# Antibody Fv design against a HicB family antitoxin

The target is a bacterial HicB family antitoxin from a type II toxin-antitoxin system, possibly a single domain of it: MIEYKGYIGVFEFNPDINLYHGTVINTHDMITFCGASTAELREEMQKSIEVYLEVCEEEGKAPDKPFSGTFEV

The starting Fv has a heavy chain (HC) and a light chain (LC): VH: EVQLLESGGGLVQPGGSLRLSCAASGFTISSYDMNWVRQAPGKGLEWVSSISRGSGSTYYADSLKGRFTISRDNSKNTLYLQMNSLRAEDTAVYYCARSDYGIFEIWGQGTLVTVSS VL: QSVLTQPPSASGTPGQRVTISCTGTSSRLRYNGDISWYQQLPGTAPKLLIYGIKYRASGVPNRFSGSKSGTSASLAISGLRSEDFADYYCGTAGNNLSTGVFGGGTRLEIK

Predicted structure:
Amino acid sequence: MIEYKGYIGVFEFNPDINLYHGTVINTHDMITFCGASTAELREEMQKSIEVYLEVCEEEGKAPDKPFSGTFEV
Amino acid sequence: EVQLLESGGGLVQPGGSLRLSCAASGFTISSYDMNWVRQAPGKGLEWVSSISRGSGSTYYADSLKGRFTISRDNSKNTLYLQMNSLRAEDTAVYYCARSDYGIFEIWGQGTLVTVSS
Amino acid sequence: QSVLTQPPSASGTPGQRVTISCTGTSSRLRYNGDISWYQQLPGTAPKLLIYGIKYRASGVPNRFSGSKSGTSASLAISGLRSEDFADYYCGTAGNNLSTGVFGGGTRLEIK
């Protein structure tokens, strides 16, 4: 698992295309990211979360606040 | 190697039914999201339906209004689309596609469905 | 309505560079970090060209590249060749990772 601003990301490796696929699990909104390495995956998670926050502000929507606990799979 | 082959397309009258098949080879279909994507003549790609890897949850585009049913038979490594109450707007080439996280990695060559009097 | 907006057409001459845009209009899809591009040559099935915003599928030449800034993704094709005449679609997951959404497509003409 990886973390940014309290958001928790989980990821899975797809060996057919050598790509990590990630999602944020402690939100109701679906936030996705991908990368060819775990370092890139962390950078892309940060970018996706920042875009999410920008979109929420533009639309006057309160972003989901990160929450803790067990999430559905 | 990895291939998807659709069949079952043809000419059908409005109100009729067709069942499309997609035979997969070179991989196990239950390990990937499997999809139907259609393309009306001269138009763009429209995602129709999917069945998820593992759990087999099914999803449909709202435009179908419950007329289509996706399924798979893991023992035959085959994906199906049952299309009922067909309408002229369902006329399209129907592609079978394998996806993962919304990336459509593998496509079949398509099968043409024509709904006409 | 398409939730991924592409220009309906683009054109260029052999050897030039062209870009095709893809912009999310739905708020849910604007922060998807996994944009893909598909090439559909006349009379053929689509094929995966770019995945994960910028990674080329197997066998795709280096003159195809992808990028994303904010909610807008771009496909760039440099060194245009006559065989690049095709329709190009962007795509991403819909409101569930097991679903899909495609842009309206861009017809690329080579003059």

The site spans the target's strands around His21 and Thr32, neighbouring loops, and a helical surface from Glu40 to Glu59. The HC meets target Glu12, Asn14, Asp16 and His21, while LC CDR-L1 lies along target Met30 to Cys34 and reaches the helix. Numbering is sequential along each chain, and residues without an HC or LC label are the target's.

All structures and binding outcomes here are computed predictions, not experimental measurements. Each mutant is built on and compared with the baseline, the best design so far.

Mutant 1 combines HC R53K and HC S55D in CDR-H2. HC Arg53 forms a salt bridge with Glu12, and HC Ser55 has no lasting contact. Predicted binding is essentially unchanged, so the baseline stays. HC Lys53 keeps the bridge and HC Asp55 stays clear of the target, which suggests that either positive side chain can serve Glu12.

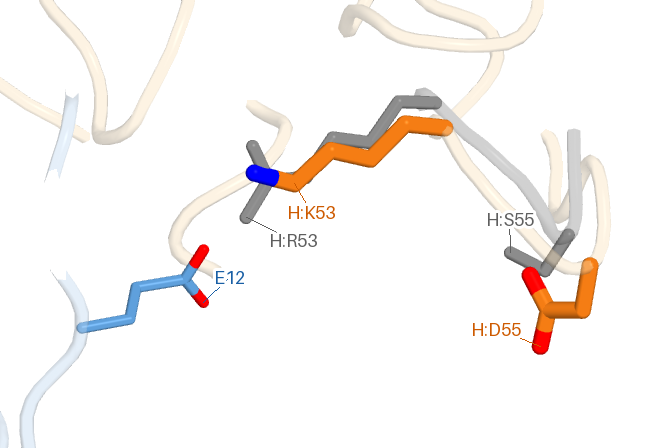
HC R53K and HC S55D are shown with target Glu12, with old side chains in gray, new ones in orange and target residues in blue. Each close-up shows one of several predicted models, with close polar atoms joined by dashes; the text follows the consensus of the predictions, so the two can differ.

Mutant 2 carries LC D34H and LC N96S. LC Asp34 rests against Cys34, while LC Asn96 only grazes Met30. The pair is predicted to strengthen binding greatly and becomes the baseline. LC His34 packs against His21, Thr32 and Phe33 and hydrogen-bonds to Thr32, and HC Asp100 gains a hydrogen bond to His21. LC Ser96 remains marginal. A ring that both packs and hydrogen-bonds plausibly suits these strands, although the substitutions are not tested separately.

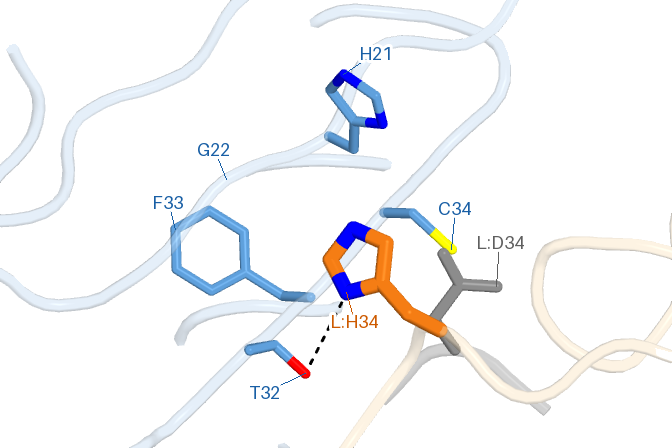
LC D34H is shown with target His21, Gly22, Thr32, Phe33 and Cys34.

Mutant 3 makes LC R30Y and LC G33N. In the baseline, LC Arg30 pairs with Glu54 and Glu58 and leans on Val55, and LC Gly33 hydrogen-bonds to Thr32 through its backbone. The substitutions are predicted to weaken binding and are dropped. LC Tyr30 retains only the Val55 packing. LC Asn33 reaches Phe33 and Glu44 but loses the backbone-to-backbone bond with Thr32. Those gains may not repay the loss of that bond and of the salt bridges to the acidic helix.

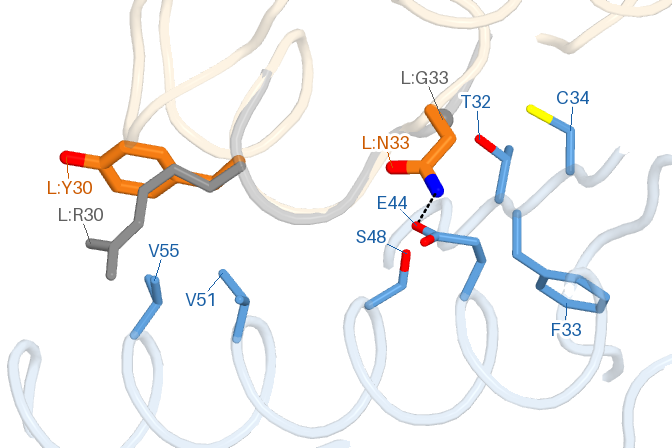
LC G33N and LC R30Y are shown with target Thr32, Phe33, Cys34, Glu44, Ser48, Val51 and Val55.

Mutant 4 pairs HC Y101W with LC H34D. HC Tyr101 lies across His21, Gly22 and Thr23, beside the patch that LC His34 covers. This mutant is predicted to impair binding, and the baseline holds. HC Trp101 keeps the packing and adds a hydrogen bond to Glu12. LC Asp34 bonds to His21 and touches Cys34 but leaves Thr32 and Phe33, while HC Asp100 loses His21. Thinner packing around LC position 34 is one possible cause.

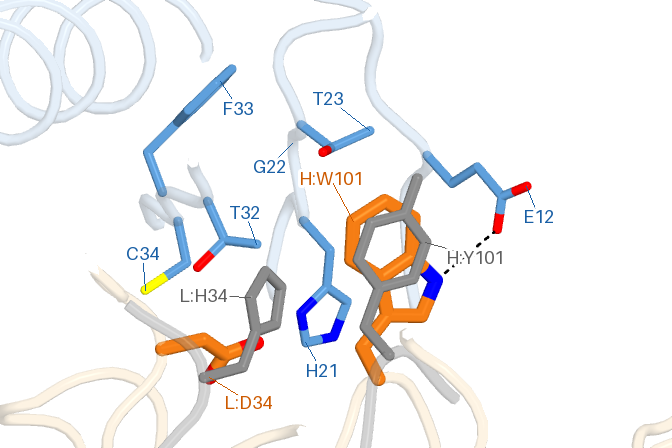
HC Y101W and LC H34D are shown with target Glu12, His21, Gly22, Thr23, Thr32, Phe33 and Cys34.

Mutant 5 introduces HC Y32F and LC G94L. HC Tyr32 hydrogen-bonds to Asp16, and LC Gly94 is in slight contact with Met30. The combination is predicted to weaken binding sharply and is set aside. HC Phe32 lacks the hydroxyl for that bond, and the salt bridges from HC Arg53 and HC Arg98 also vanish. LC Leu94 gains no real contact. The lost polar anchors may matter, as may crowding where the glycine sat.

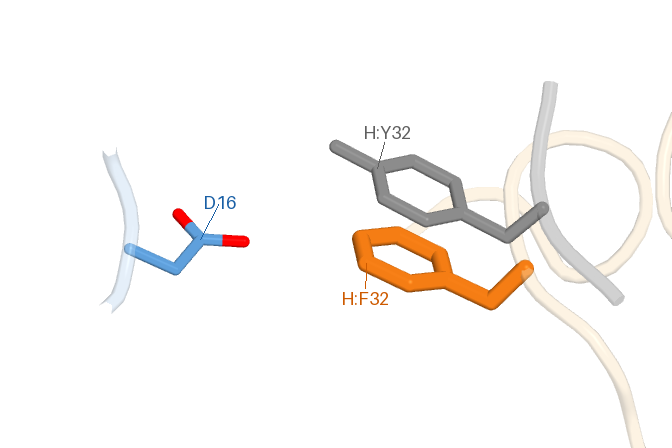
HC Y32F is shown with target Asp16.

Mutant 6 changes CDR-L2 with LC G52I and LC K54Y. LC Gly52 brushes Cys34, and LC Lys54 forms a salt bridge with Glu40. Together they are predicted to impair binding severely, and neither is kept. No reliable pose emerges, so contacts cannot explain the result. Tyrosine cannot replace the positive charge, and isoleucine may be too bulky.

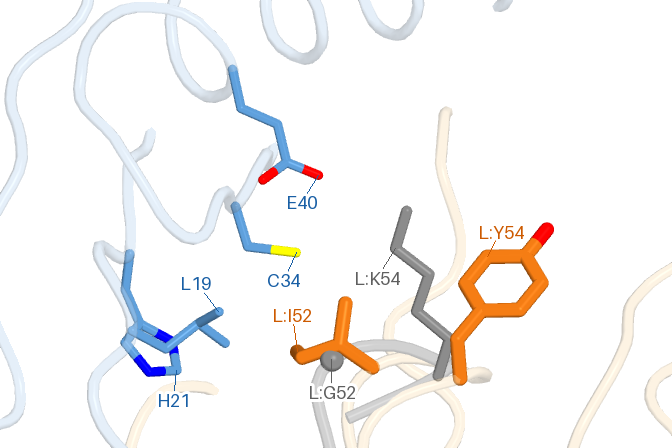
LC G52I and LC K54Y are shown with target Leu19, His21, Cys34 and Glu40.

Mutant 7 joins HC Y101V to LC G94L, replacing the ring over His21 to Thr23 and the glycine near Met30. It is predicted to weaken binding greatly, leaving the baseline in place. The pose is again too uncertain to read. Valine probably cannot span the surface that tyrosine or tryptophan covers, but G94L is shared with mutant 5 and could contribute to both losses.

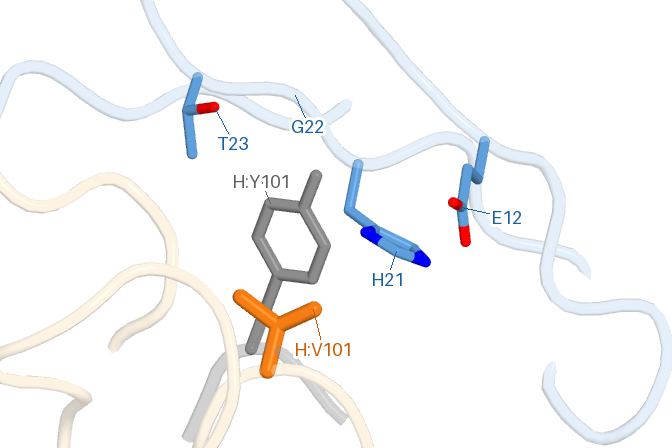
HC Y101V is shown with target Glu12, His21, Gly22 and Thr23.

Mutant 8 tests HC R53K with LC Y31A. HC Arg53 pairs with Glu12. LC Tyr31 nestles among Met30, Ile31, Ser48, Tyr52 and Val55, and its backbone bonds to that of Thr32. The changes are predicted to impair binding and are not adopted. HC Lys53 preserves the bridge, whereas LC Ala31 touches only Tyr52. A methyl group probably leaves this largely hydrophobic pocket underfilled.

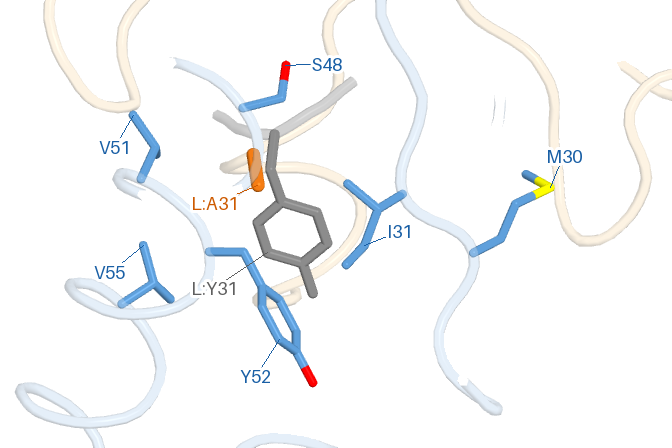
LC Y31A is shown with target Met30, Ile31, Ser48, Val51, Tyr52 and Val55.

Mutant 9 has HC R98N and LC Y31W, replacing the salt-bridge partner of Asp16 and the tyrosine in that pocket. The baseline stands, as this pair is predicted to weaken binding. HC Asn98 makes no lasting contact, and HC Arg53 loses Glu12. LC Trp31 keeps Tyr52, Val55 and the Thr32 backbone bond but trades Met30, Ile31 and Ser48 for Asp29. Both the lost bridges and a poorer fit of the larger ring could be responsible.

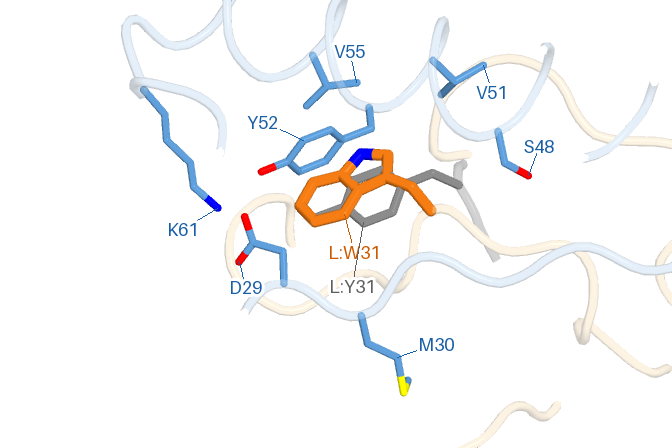
LC Y31W is shown with target Asp29, Met30, Ser48, Val51, Tyr52, Val55 and Lys61.

Mutant 10 combines HC D100S and LC G33F. HC Asp100 hydrogen-bonds to Asn14 and His21 but sits near the like charge of Glu12, and LC Gly33 bonds to Thr32. The mutant is predicted to impair binding heavily and is discarded. HC Ser100 scarcely reaches Asn14, and LC Phe33 has no stable contact. Any relief of repulsion seems outweighed by lost hydrogen bonds, and a phenyl ring may not fit beside the strand.

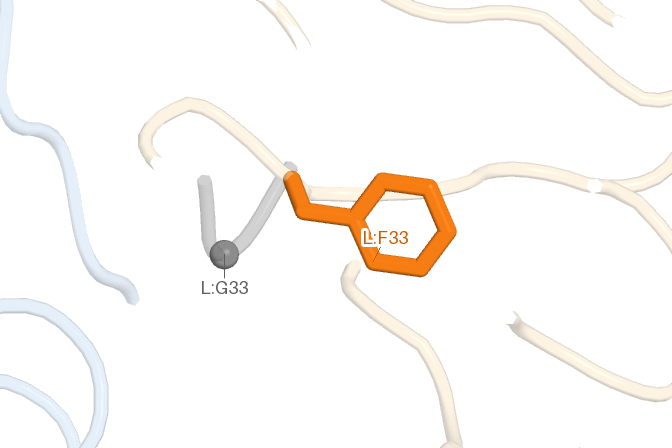
LC G33F is shown with the old binder laid onto the new pose, with no target residue close enough to be drawn.

Mutant 11 makes HC R53I and HC R98Y, replacing the arginines that pair with Glu12 and Asp16. This is predicted to weaken binding, so both arginines stay. Neither new side chain holds a contact with the target. New packing of HC Glu105 against Ile17 apparently does not make up for leaving the carboxylates without their positive partners.

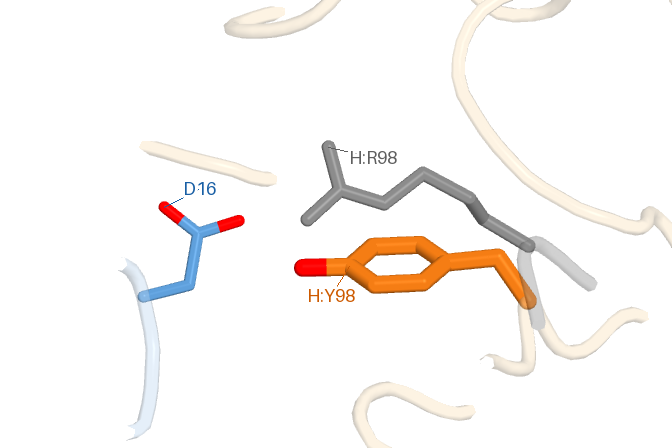
HC R98Y is shown with target Asp16.

Mutant 12 carries LC Y31Q and LC S96R. LC Tyr31 fills the pocket between strand and helix, and LC Ser96 skims Met30. These substitutions are predicted to impair binding substantially and go no further. LC Gln31 bonds to the Met30 backbone but packs only against Tyr52, and LC Arg96 adds no firm contact. Glutamine probably lacks the broad ring surface the pocket favors, though the arginine may share the cost.

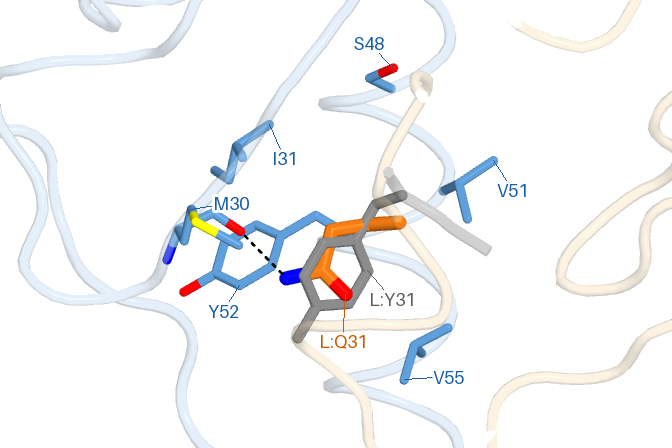
LC Y31Q is shown with target Met30, Ile31, Ser48, Val51, Tyr52 and Val55.

Mutant 13 pairs HC Y101W with LC H34N, replacing the rings that flank His21. It is predicted to weaken binding and is not carried forward. HC Trp101 behaves as in mutant 4, and LC Asn34 touches only Cys34. LC Arg30 exchanges Glu54 and Glu58 for Glu59. Neither aspartate nor asparagine reproduces the histidine's packing, which may explain both results, but both mutants also contain the tryptophan.

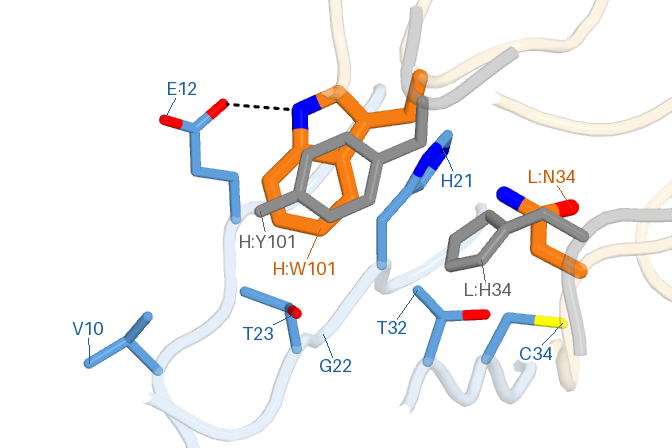
HC Y101W and LC H34N are shown with target Val10, Glu12, His21, Gly22, Thr23, Thr32 and Cys34.

Mutant 14 introduces HC R53K and LC G33T, at the partner of Glu12 and the glycine bonded to Thr32. The pair is predicted to improve binding and becomes the baseline. HC Lys53 keeps the salt bridge. LC Thr33 retains a backbone hydrogen bond to Thr32, packs against Phe33, and bonds to the backbones of Phe33 and Cys34. Nearby, LC Ser27 gains Glu59 and LC Tyr31 gains Val51, while LC Tyr55 loses Ala36. A compact hydroxyl side chain plausibly suits the exposed strand backbone, although G33T is never tested alone.

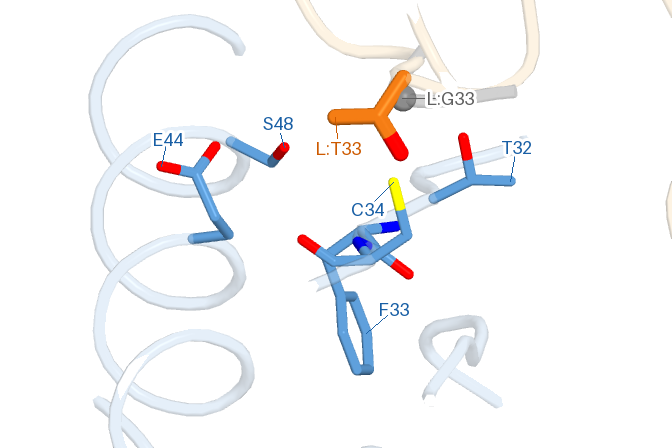
LC G33T is shown with target Thr32, Phe33, Cys34, Glu44 and Ser48.

Mutant 15 makes HC R98K and LC Y55L. HC Arg98 pairs with Asp16, while LC Tyr55 lies against Leu19 and Gly35 and hydrogen-bonds to Glu40. The mutant is predicted to weaken binding markedly, so the baseline remains. HC Lys98 maintains the bridge, but LC Leu55 hardly meets Leu19, and LC His34 loses its packing on Thr32. The missing ring and hydroxyl are a likely, though unisolated, cause.

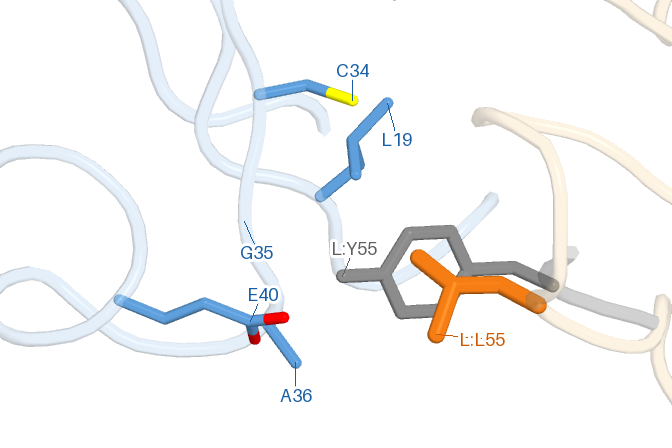
LC Y55L is shown with target Leu19, Cys34, Gly35, Ala36 and Glu40.

The best design overall is mutant 14, which carries HC R53K, LC G33T, LC D34H and LC N96S. Its interface is modelled with confidence, and it is predicted to strengthen binding greatly over the start: VH: EVQLLESGGGLVQPGGSLRLSCAASGFTISSYDMNWVRQAPGKGLEWVSSISKGSGSTYYADSLKGRFTISRDNSKNTLYLQMNSLRAEDTAVYYCARSDYGIFEIWGQGTLVTVSS VL: QSVLTQPPSASGTPGQRVTISCTGTSSRLRYNTHISWYQQLPGTAPKLLIYGIKYRASGVPNRFSGSKSGTSASLAISGLRSEDFADYYCGTAGNSLSTGVFGGGTRLEIK

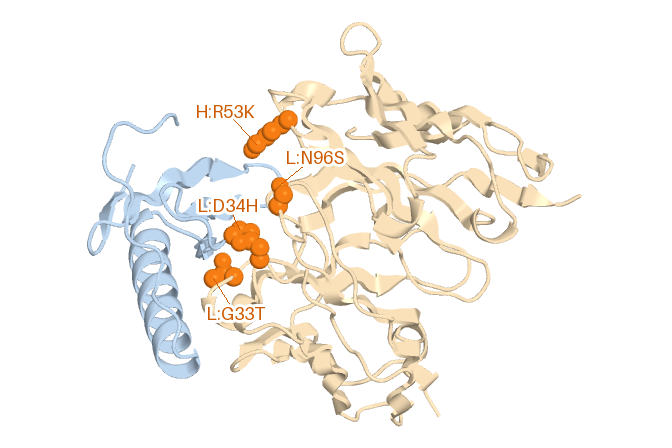
The final complex is shown with the target in pale blue, the binder in pale orange and the side chains that differ from the start as orange spheres.

The predictions favor a binder that lays CDR-L1 along the target's Met30 to Cys34 strand. That means tyrosine at LC 31 for the pocket, threonine at LC 33 for the strand backbone, and histidine at LC 34 against His21, Thr32 and Phe33. They also favor an aromatic ring at HC 101, tyrosine at LC 55, and aspartate at HC 100 to bond with Asn14 and His21. The surrounding acids appear to want positive partners: HC 53 for Glu12, HC 98 for Asp16, LC 30 for Glu54 and Glu58, and LC 54 for Glu40.

The predictions disfavor removing those charges, replacing LC Tyr31 with a smaller or larger side chain, losing the ring or hydroxyl of LC Tyr55 or the hydroxyl of HC Tyr32, and placing bulky hydrophobic residues at LC 33, 52 or 94. Because every mutant changes two positions, each single-residue preference remains an inference.